The target, an OsmC family protein from Pseudomonadota: MQYRTGLSPYELVSAGLAACTVMTMRLYANRKGFPLERASTTVQHEKVPDMMPPDRFTRTIVLDGPLSDDQRARILAIADRCPVDLSLIRGSDVQTELLSASQAADPARLA

The starting design, a 67-residue minibinder: GKEIRLTFRFNADDDGMARAFLRLLLAVAAAAASSSSDSVTVTAYFKTVKDEDGNEKEEITFRIRFN

Backbone model:
């Protein structure tokens, strides 16, 4: 068996999206008093050839509990309001700075 | 694949959920895997409990599976 360092970056993004989704659905269900007992979110990432952007995240959701069809639909709709989902759909402003060793040691920059 | 299980207890409010999310991310980051996977499943089990003072708490158990 070949050992490799850590989780891949896309596995971490997928875990974040899945976690954000289940937590967002629970927060909503809790506020509405909907009896959500278990939520499962599976996120798959793949690179799609010739697609731009090339990354596809597929999200599969299971909701368990004595929920009506209306409650299930409303909980499902809230999954799209998960902040991580919105960030992936909209994109983000990523700013990068390279620091020298002297800049990294400057207390003013660490604050 | 590999599976991680975590249980958190927090106040039944929005701040408690944010703290549970941060602890979940730390636990995922601490996991080391020898193989890559194409999908990740997060399953959460929810339970409302009361502490010794009668305050309502959320208990969440996460199961994270790398498929």
């Amino acid at each position: 068996m070949q050992y490799r360092t850590g989780l891949s970056p896309y596995e971490l993004v997928s875990a974040g999206l899945a976690a954000c989704t289940v937590m967002t659905m629970r927060l909503y269900a809790n506020r509405k008093g909907f009896p959500l007992e278990r939520a499962s979110t599976t996120v798959q990432h793949e690179k799609v050839p010739d697609m731009m952007p090339p990354d596809r995240f597929t999200r599969t959701i299971v909701l368990d509990g004595p929920l009506s069809d209306d409650q299930r639909a409303r909980i499902l709709a809230i999954a799209d309001r998960c902040p991580v989902d919105l960030s992936l759909i909209r994109g983000s402003d990523v700013q990068t700075e390279l620091l020298s060793a002297s800049q990294a040691a400057d207390p003013a920059r660490l604050a | 694949g590999k599976e991680i299980r975590l249980t958190f207890r927090f106040n039944a409010d929005d701040d408690g959920m944010a703290r549970a999310f941060l602890r979940l991310l730390l636990a995922v980051a601490a996991a080391a895997a020898s193989s890559s996977s194409d999908s990740v499943t997060v399953t959460a089990y929810f339970k409302t409990v009361k502490d010794e003072d009668g305050n309502e708490k959320e208990e969440i158990t996460f199961r994270i599976r790398f498929n």

The site on the target has a helical face, running from E11 to N30 and rich in small and nonpolar side chains such as A15, A18, A19, V22, M23 and L27. Beside it lies a strand, E37 to H45, and loops contribute T5, G6, L7 and L36. Every structure and every effect on binding described here comes from computation, not experiment.

Each mutant is built on the best design so far, called the template, and compared with it. The first template is the starting design, which has no reliably predicted position on the target.

Mutant V40N is predicted to be affinity-lowering. Position 40 lies in the binder's second strand. Neither design docks with confidence, so contacts cannot explain the result. Asparagine is more polar than valine and less suited to a strand, and either property may count against it.

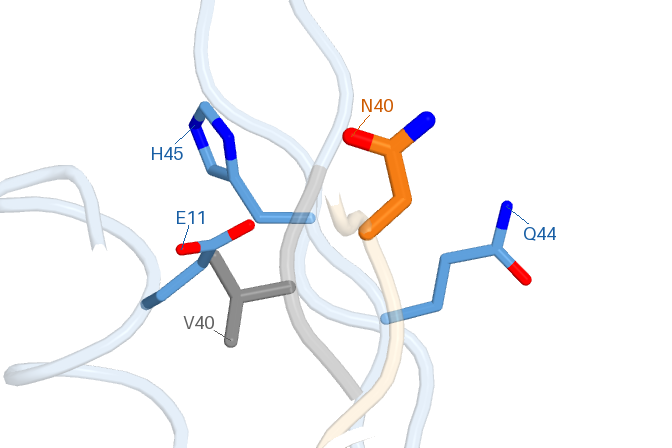
Binder replacement V40N near target E11, Q44 and H45, with the old binder laid onto the new pose, the old side chain gray, the new one orange and target residues blue. Each close-up shows one of several predicted models, with close polar atoms joined by dashes; only those that persist from model to model count as bonds in the text.

The predicted binding of L25M+A33M roughly parallels that of the template. Flexible, nonpolar methionines enter the binder's helix and the loop after it, but no dependable binding mode emerges. Neither is kept.

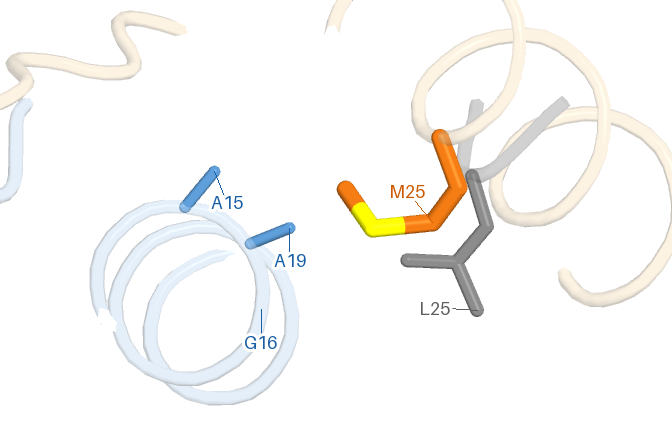
Binder replacement L25M near target A15, G16 and A19.

Applied to this binder, S34E+F46L is predicted to be detrimental to binding. The loop gains a negative charge and the second strand loses an aromatic ring. With the docking still uncertain, we cannot tell which change does the harm.

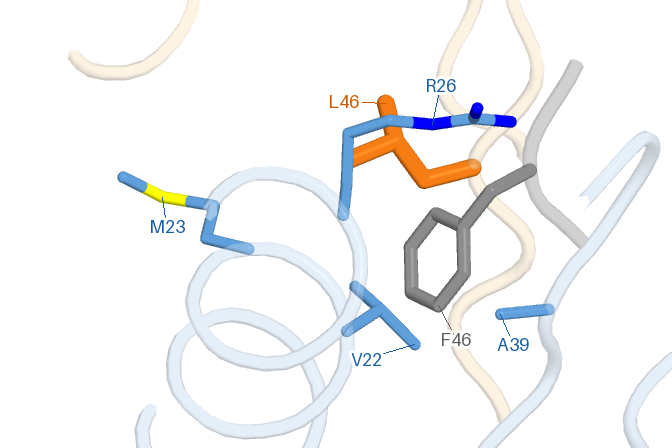
Binder replacement F46L, overlaid near target V22, M23, R26 and A39.

Mutant A31E+S36G is computed to be about affinity-preserving. It adds an acid late in the binder's helix and a flexible glycine in the loop. The binder's position remains unresolved, and the template stays as it is.

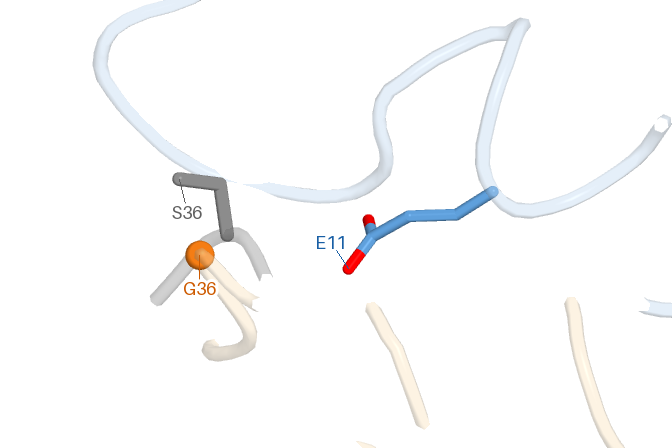
Binder replacement S36G near target E11.

In modelled binding, V40R+Y45W+F62M underperforms the template. The binder's second strand receives a long, charged side chain and a larger ring, while its third strand loses a ring. There are no trustworthy contacts to compare, although this is again a polar residue at position 40.

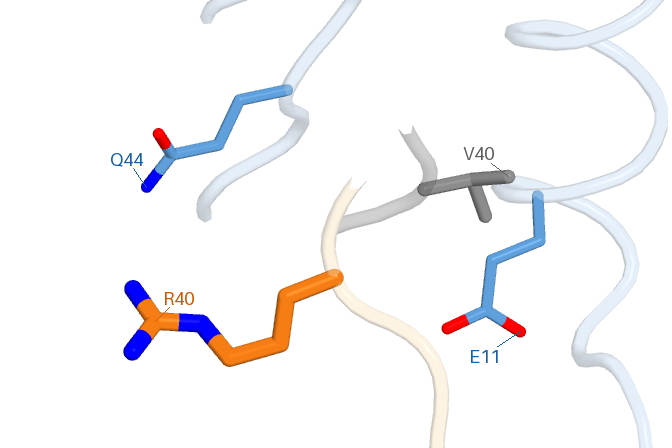
Binder replacement V40R, overlaid near target E11 and Q44.

The combination L24R+A33G+F66Y is expected to harm binding. It puts a charge in place of a helical leucine, loosens the loop and adds a hydroxyl to a ring in the third strand. Any of these could disturb the binder's own packing, but the uncertain docking leaves the cause open.

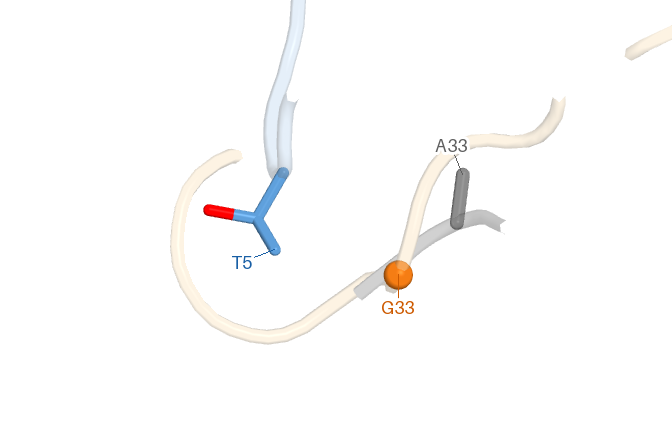
Binder replacement A33G, overlaid near target T5.

Mutant D38L+V42D is predicted to lower affinity. In effect it moves an aspartate from the start of the binder's second strand to the middle. Aspartate is a poor strand former, which offers a possible reason, though neither design gives reliable contacts.

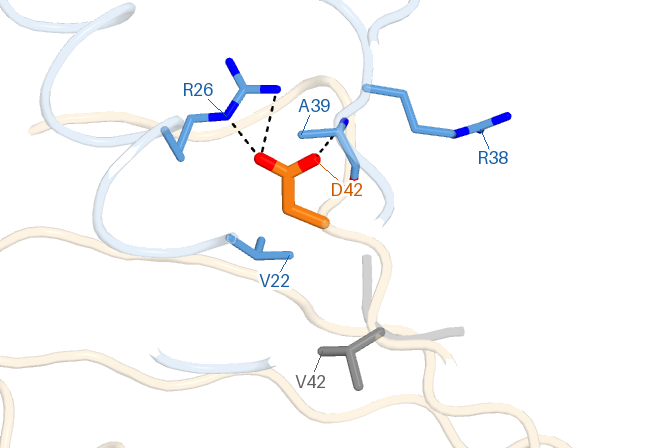
Binder replacement V42D, overlaid near target V22, R26, R38 and A39.

The computed binding of L24I+S34W+V40Q falls short of the template's. The binder gains a branched helix residue, a bulky loop residue and an amide at position 40, and still finds no definite placement. Asparagine, arginine and glutamine at 40 have all appeared in losing mutants. This suggests a preference for a nonpolar side chain, although only asparagine is tested alone.

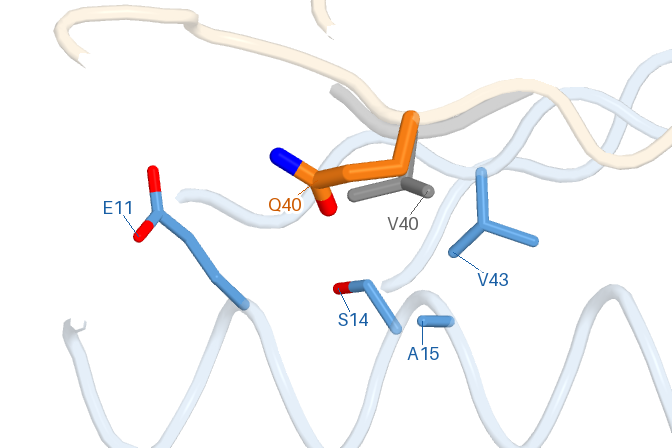
Binder replacement V40Q near target E11, S14, A15 and V43.

Applied to the starting design, S37A+V40I+T43D is predicted to be beneficial for binding, and it becomes the template. The binder now docks in a defined way, with its second strand paired along the target's strand. Binder I40 rests against target A15 and makes a backbone hydrogen bond with target V43. Binder D43 forms a salt bridge with target R38 and lies against target S40, while the backbone of binder A37 hydrogen-bonds to target E11.

Side chains alternate between the two faces of a strand, so one strand can serve two chemical environments. Here isoleucine plausibly fills the space over a small helical alanine, while aspartate meets a positive charge on the other face. The three replacements arrive together, so none can take the credit alone.

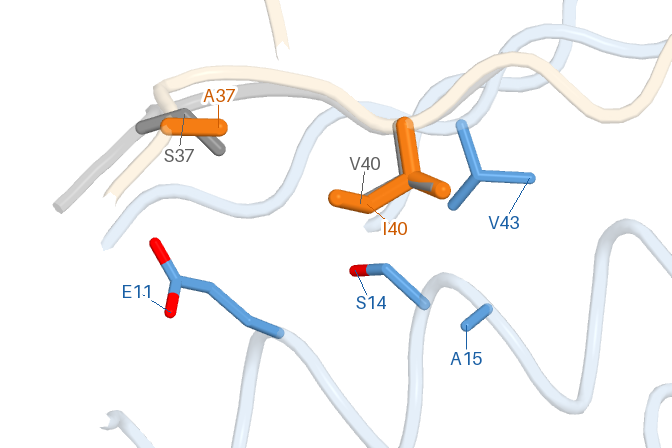
Binder replacements V40I and S37A near target E11, S14, A15 and V43.

Mutant A32M+F46H is computed to be strongly affinity-lowering. In the template, binder A32 sits against target L7. Binder F46 nestles among target R26, L36, E37, R38 and A39, and its backbone pairs with that of E37. The mutant loses the defined docking altogether and is discarded. Methionine may be too large beside L7, or histidine too small and polar to stand in for the phenyl ring, or both.

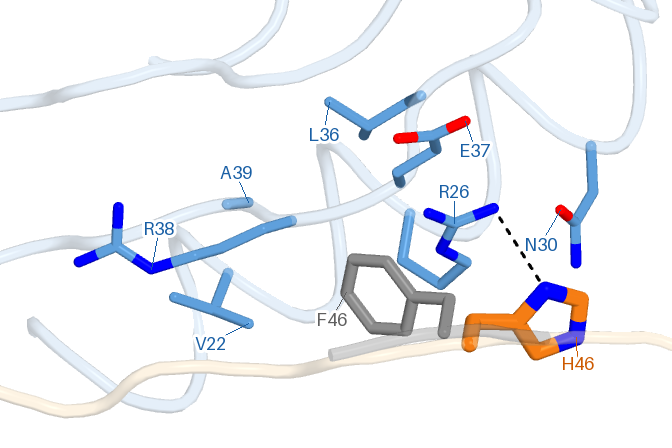
Binder replacement F46H near target V22, R26, N30, L36, E37, R38 and A39.

The predicted binding of D13N+D38K outperforms the template's, and both replacements are carried forward. Binder position 13, in a loop, has no persistent target contact before or after. Binder D38 only grazes target Q44 and H45, and K38 grazes these along with E11 and V43. The hydrogen bond from binder A37 to target E11 disappears, as does the packing of binder T41 against target T42. Direct contacts therefore do not explain the gain. One possibility is electrostatic, since an acid becomes a base near target E11.

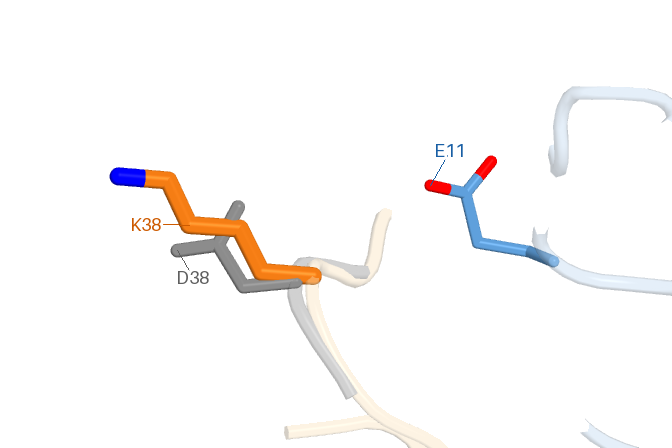
Binder replacement D38K near target E11.

On this template, V42L+A44G is predicted to be detrimental to binding and is not kept. Binder L42 touches target A18, A19 and V22 just as valine does, and the backbone bonds from binder 42 and 44 to target T41 and A39 persist. Binder A37 regains its bond to target E11, and binder D43 trades packing against target S40 for a hydrogen bond. These contacts show no obvious defect. The cost may lie in the strand itself, because leucine favors that shape less than valine does and glycine adds flexibility.

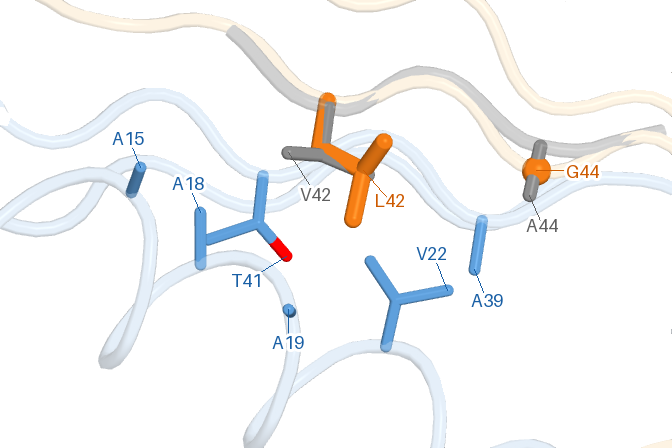
Binder replacements V42L and A44G near target A15, A18, A19, V22, A39 and T41.

Mutant I40E+D43H is predicted to lower affinity sharply. In the template, binder I40 contacts target L7, E11 and A15, and binder D43 pairs with target R38. The mutant can no longer be placed with confidence. Glutamate would bring a charge into a largely nonpolar spot beside another acid, and histidine would give up the salt bridge. Both are reasonable causes, and this mutant cannot separate them.

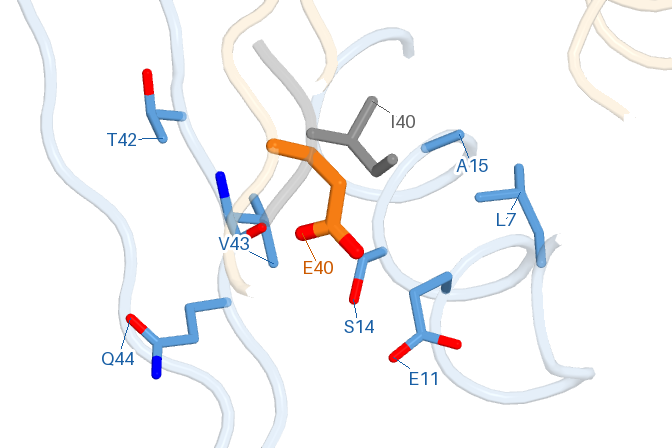
Binder replacement I40E, overlaid near target L7, E11, S14, A15 and V43.

In computed binding, A18R+K57I outperforms the template and takes its place. Position 18 in the binder's helix only brushes target M23, whether as alanine or arginine, and position 57 in the third strand makes no lasting target contact in either form. Isoleucine may steady the binder's sheet, but the contacts themselves offer no explanation.

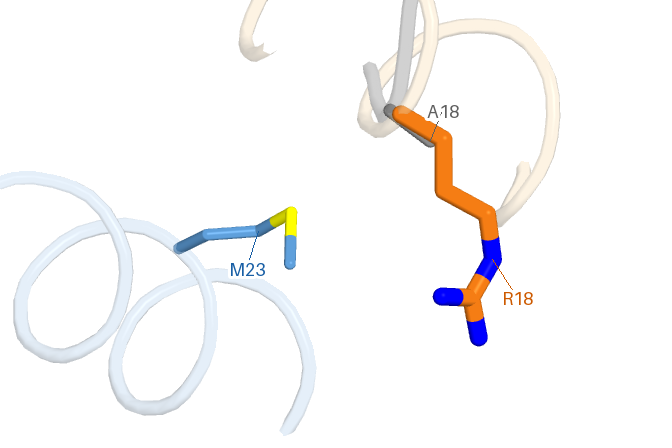
Binder replacement A18R near target M23.

Replacement F10Y is predicted to benefit binding and is retained. It adds a hydroxyl to a ring in the binder's first strand. As the only change, it earns the credit, yet neither ring has a steady contact with the target. The effect is presumably indirect.

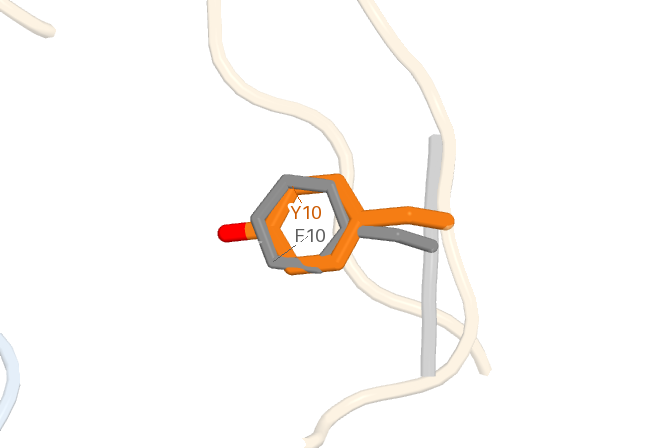
Binder replacement F10Y, with no target residue close enough to be drawn.

Mutant D14F is computed to be affinity-lowering, so the aspartate stays. Both side chains lie against target L27 from the start of the binder's helix. A phenyl ring might seem the better partner for leucine, but it reaches no additional target residue. Aspartate often stabilizes the first turn of a helix, and losing that effect may outweigh any nonpolar gain.

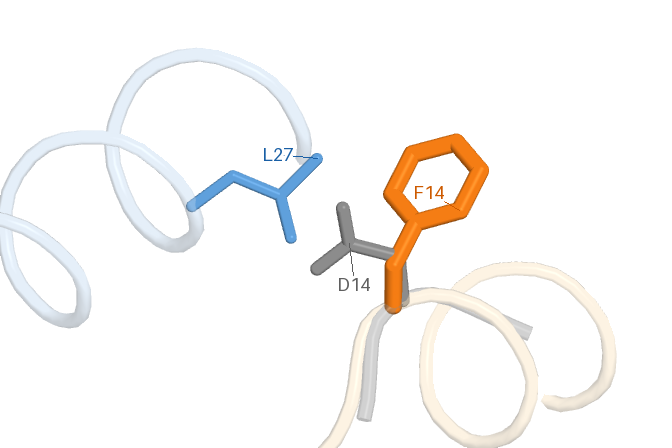
Binder replacement D14F near target L27.

The best design overall is F10Y+D13N+A18R+S37A+D38K+V40I+T43D+K57I. It has a confidently modelled interface and is predicted to bind far better than the starting design.

Its sequence: GKEIRLTFRYNANDDGMRRAFLRLLLAVAAAAASSSAKSITVDAYFKTVKDEDGNEIEEITFRIRFN

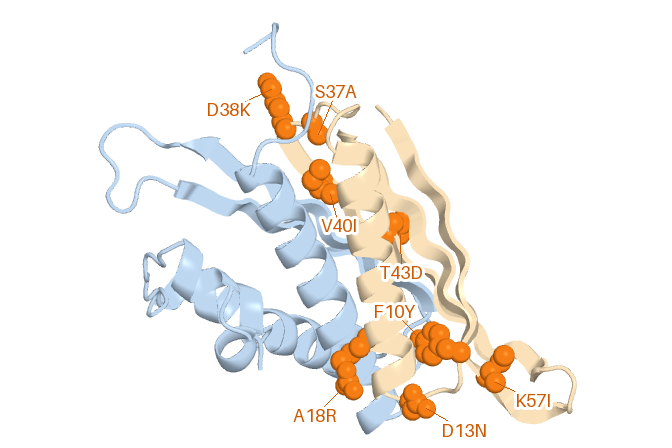
The whole final complex, with the target pale blue, the binder pale orange and the side chains that differ from the start as orange spheres.

For this target, the predictions favor a binder strand that pairs with the target's strand. Binder I40, V42, A44 and F46 make backbone hydrogen bonds with target V43, T41, A39 and E37, respectively. The preferred side chains on this face are nonpolar: isoleucine at 40 against target L7 and A15, valine at 42 against target A18, A19 and V22, and phenylalanine at 46 beside target R26 and L36. The opposite face is polar. Binder D43 and Y45 engage target R38 through a salt bridge and a hydrogen bond, and binder T41 hydrogen-bonds to target T42.

Around this strand, the model has binder M17, F21 and L25 covering the target's helical face from A19 to L27, with aspartate preferred over phenylalanine at binder 14. Binder A32, S35 and F66 gather around target L7, and binder E58 forms a salt bridge with target R26. The predictions also favor Y10 and the pairs N13 with K38 and R18 with I57, although these binder residues have little or no contact with the target.

They disfavor polar or charged residues at binder 40, aspartate or leucine at 42, histidine at 43, glycine at 44, methionine at 32 and loss of the phenyl ring at 46. Most of these warnings come from combined replacements, so they are best read together: keep the pairing strand well formed, nonpolar toward the target's helical face and acidic toward target R38.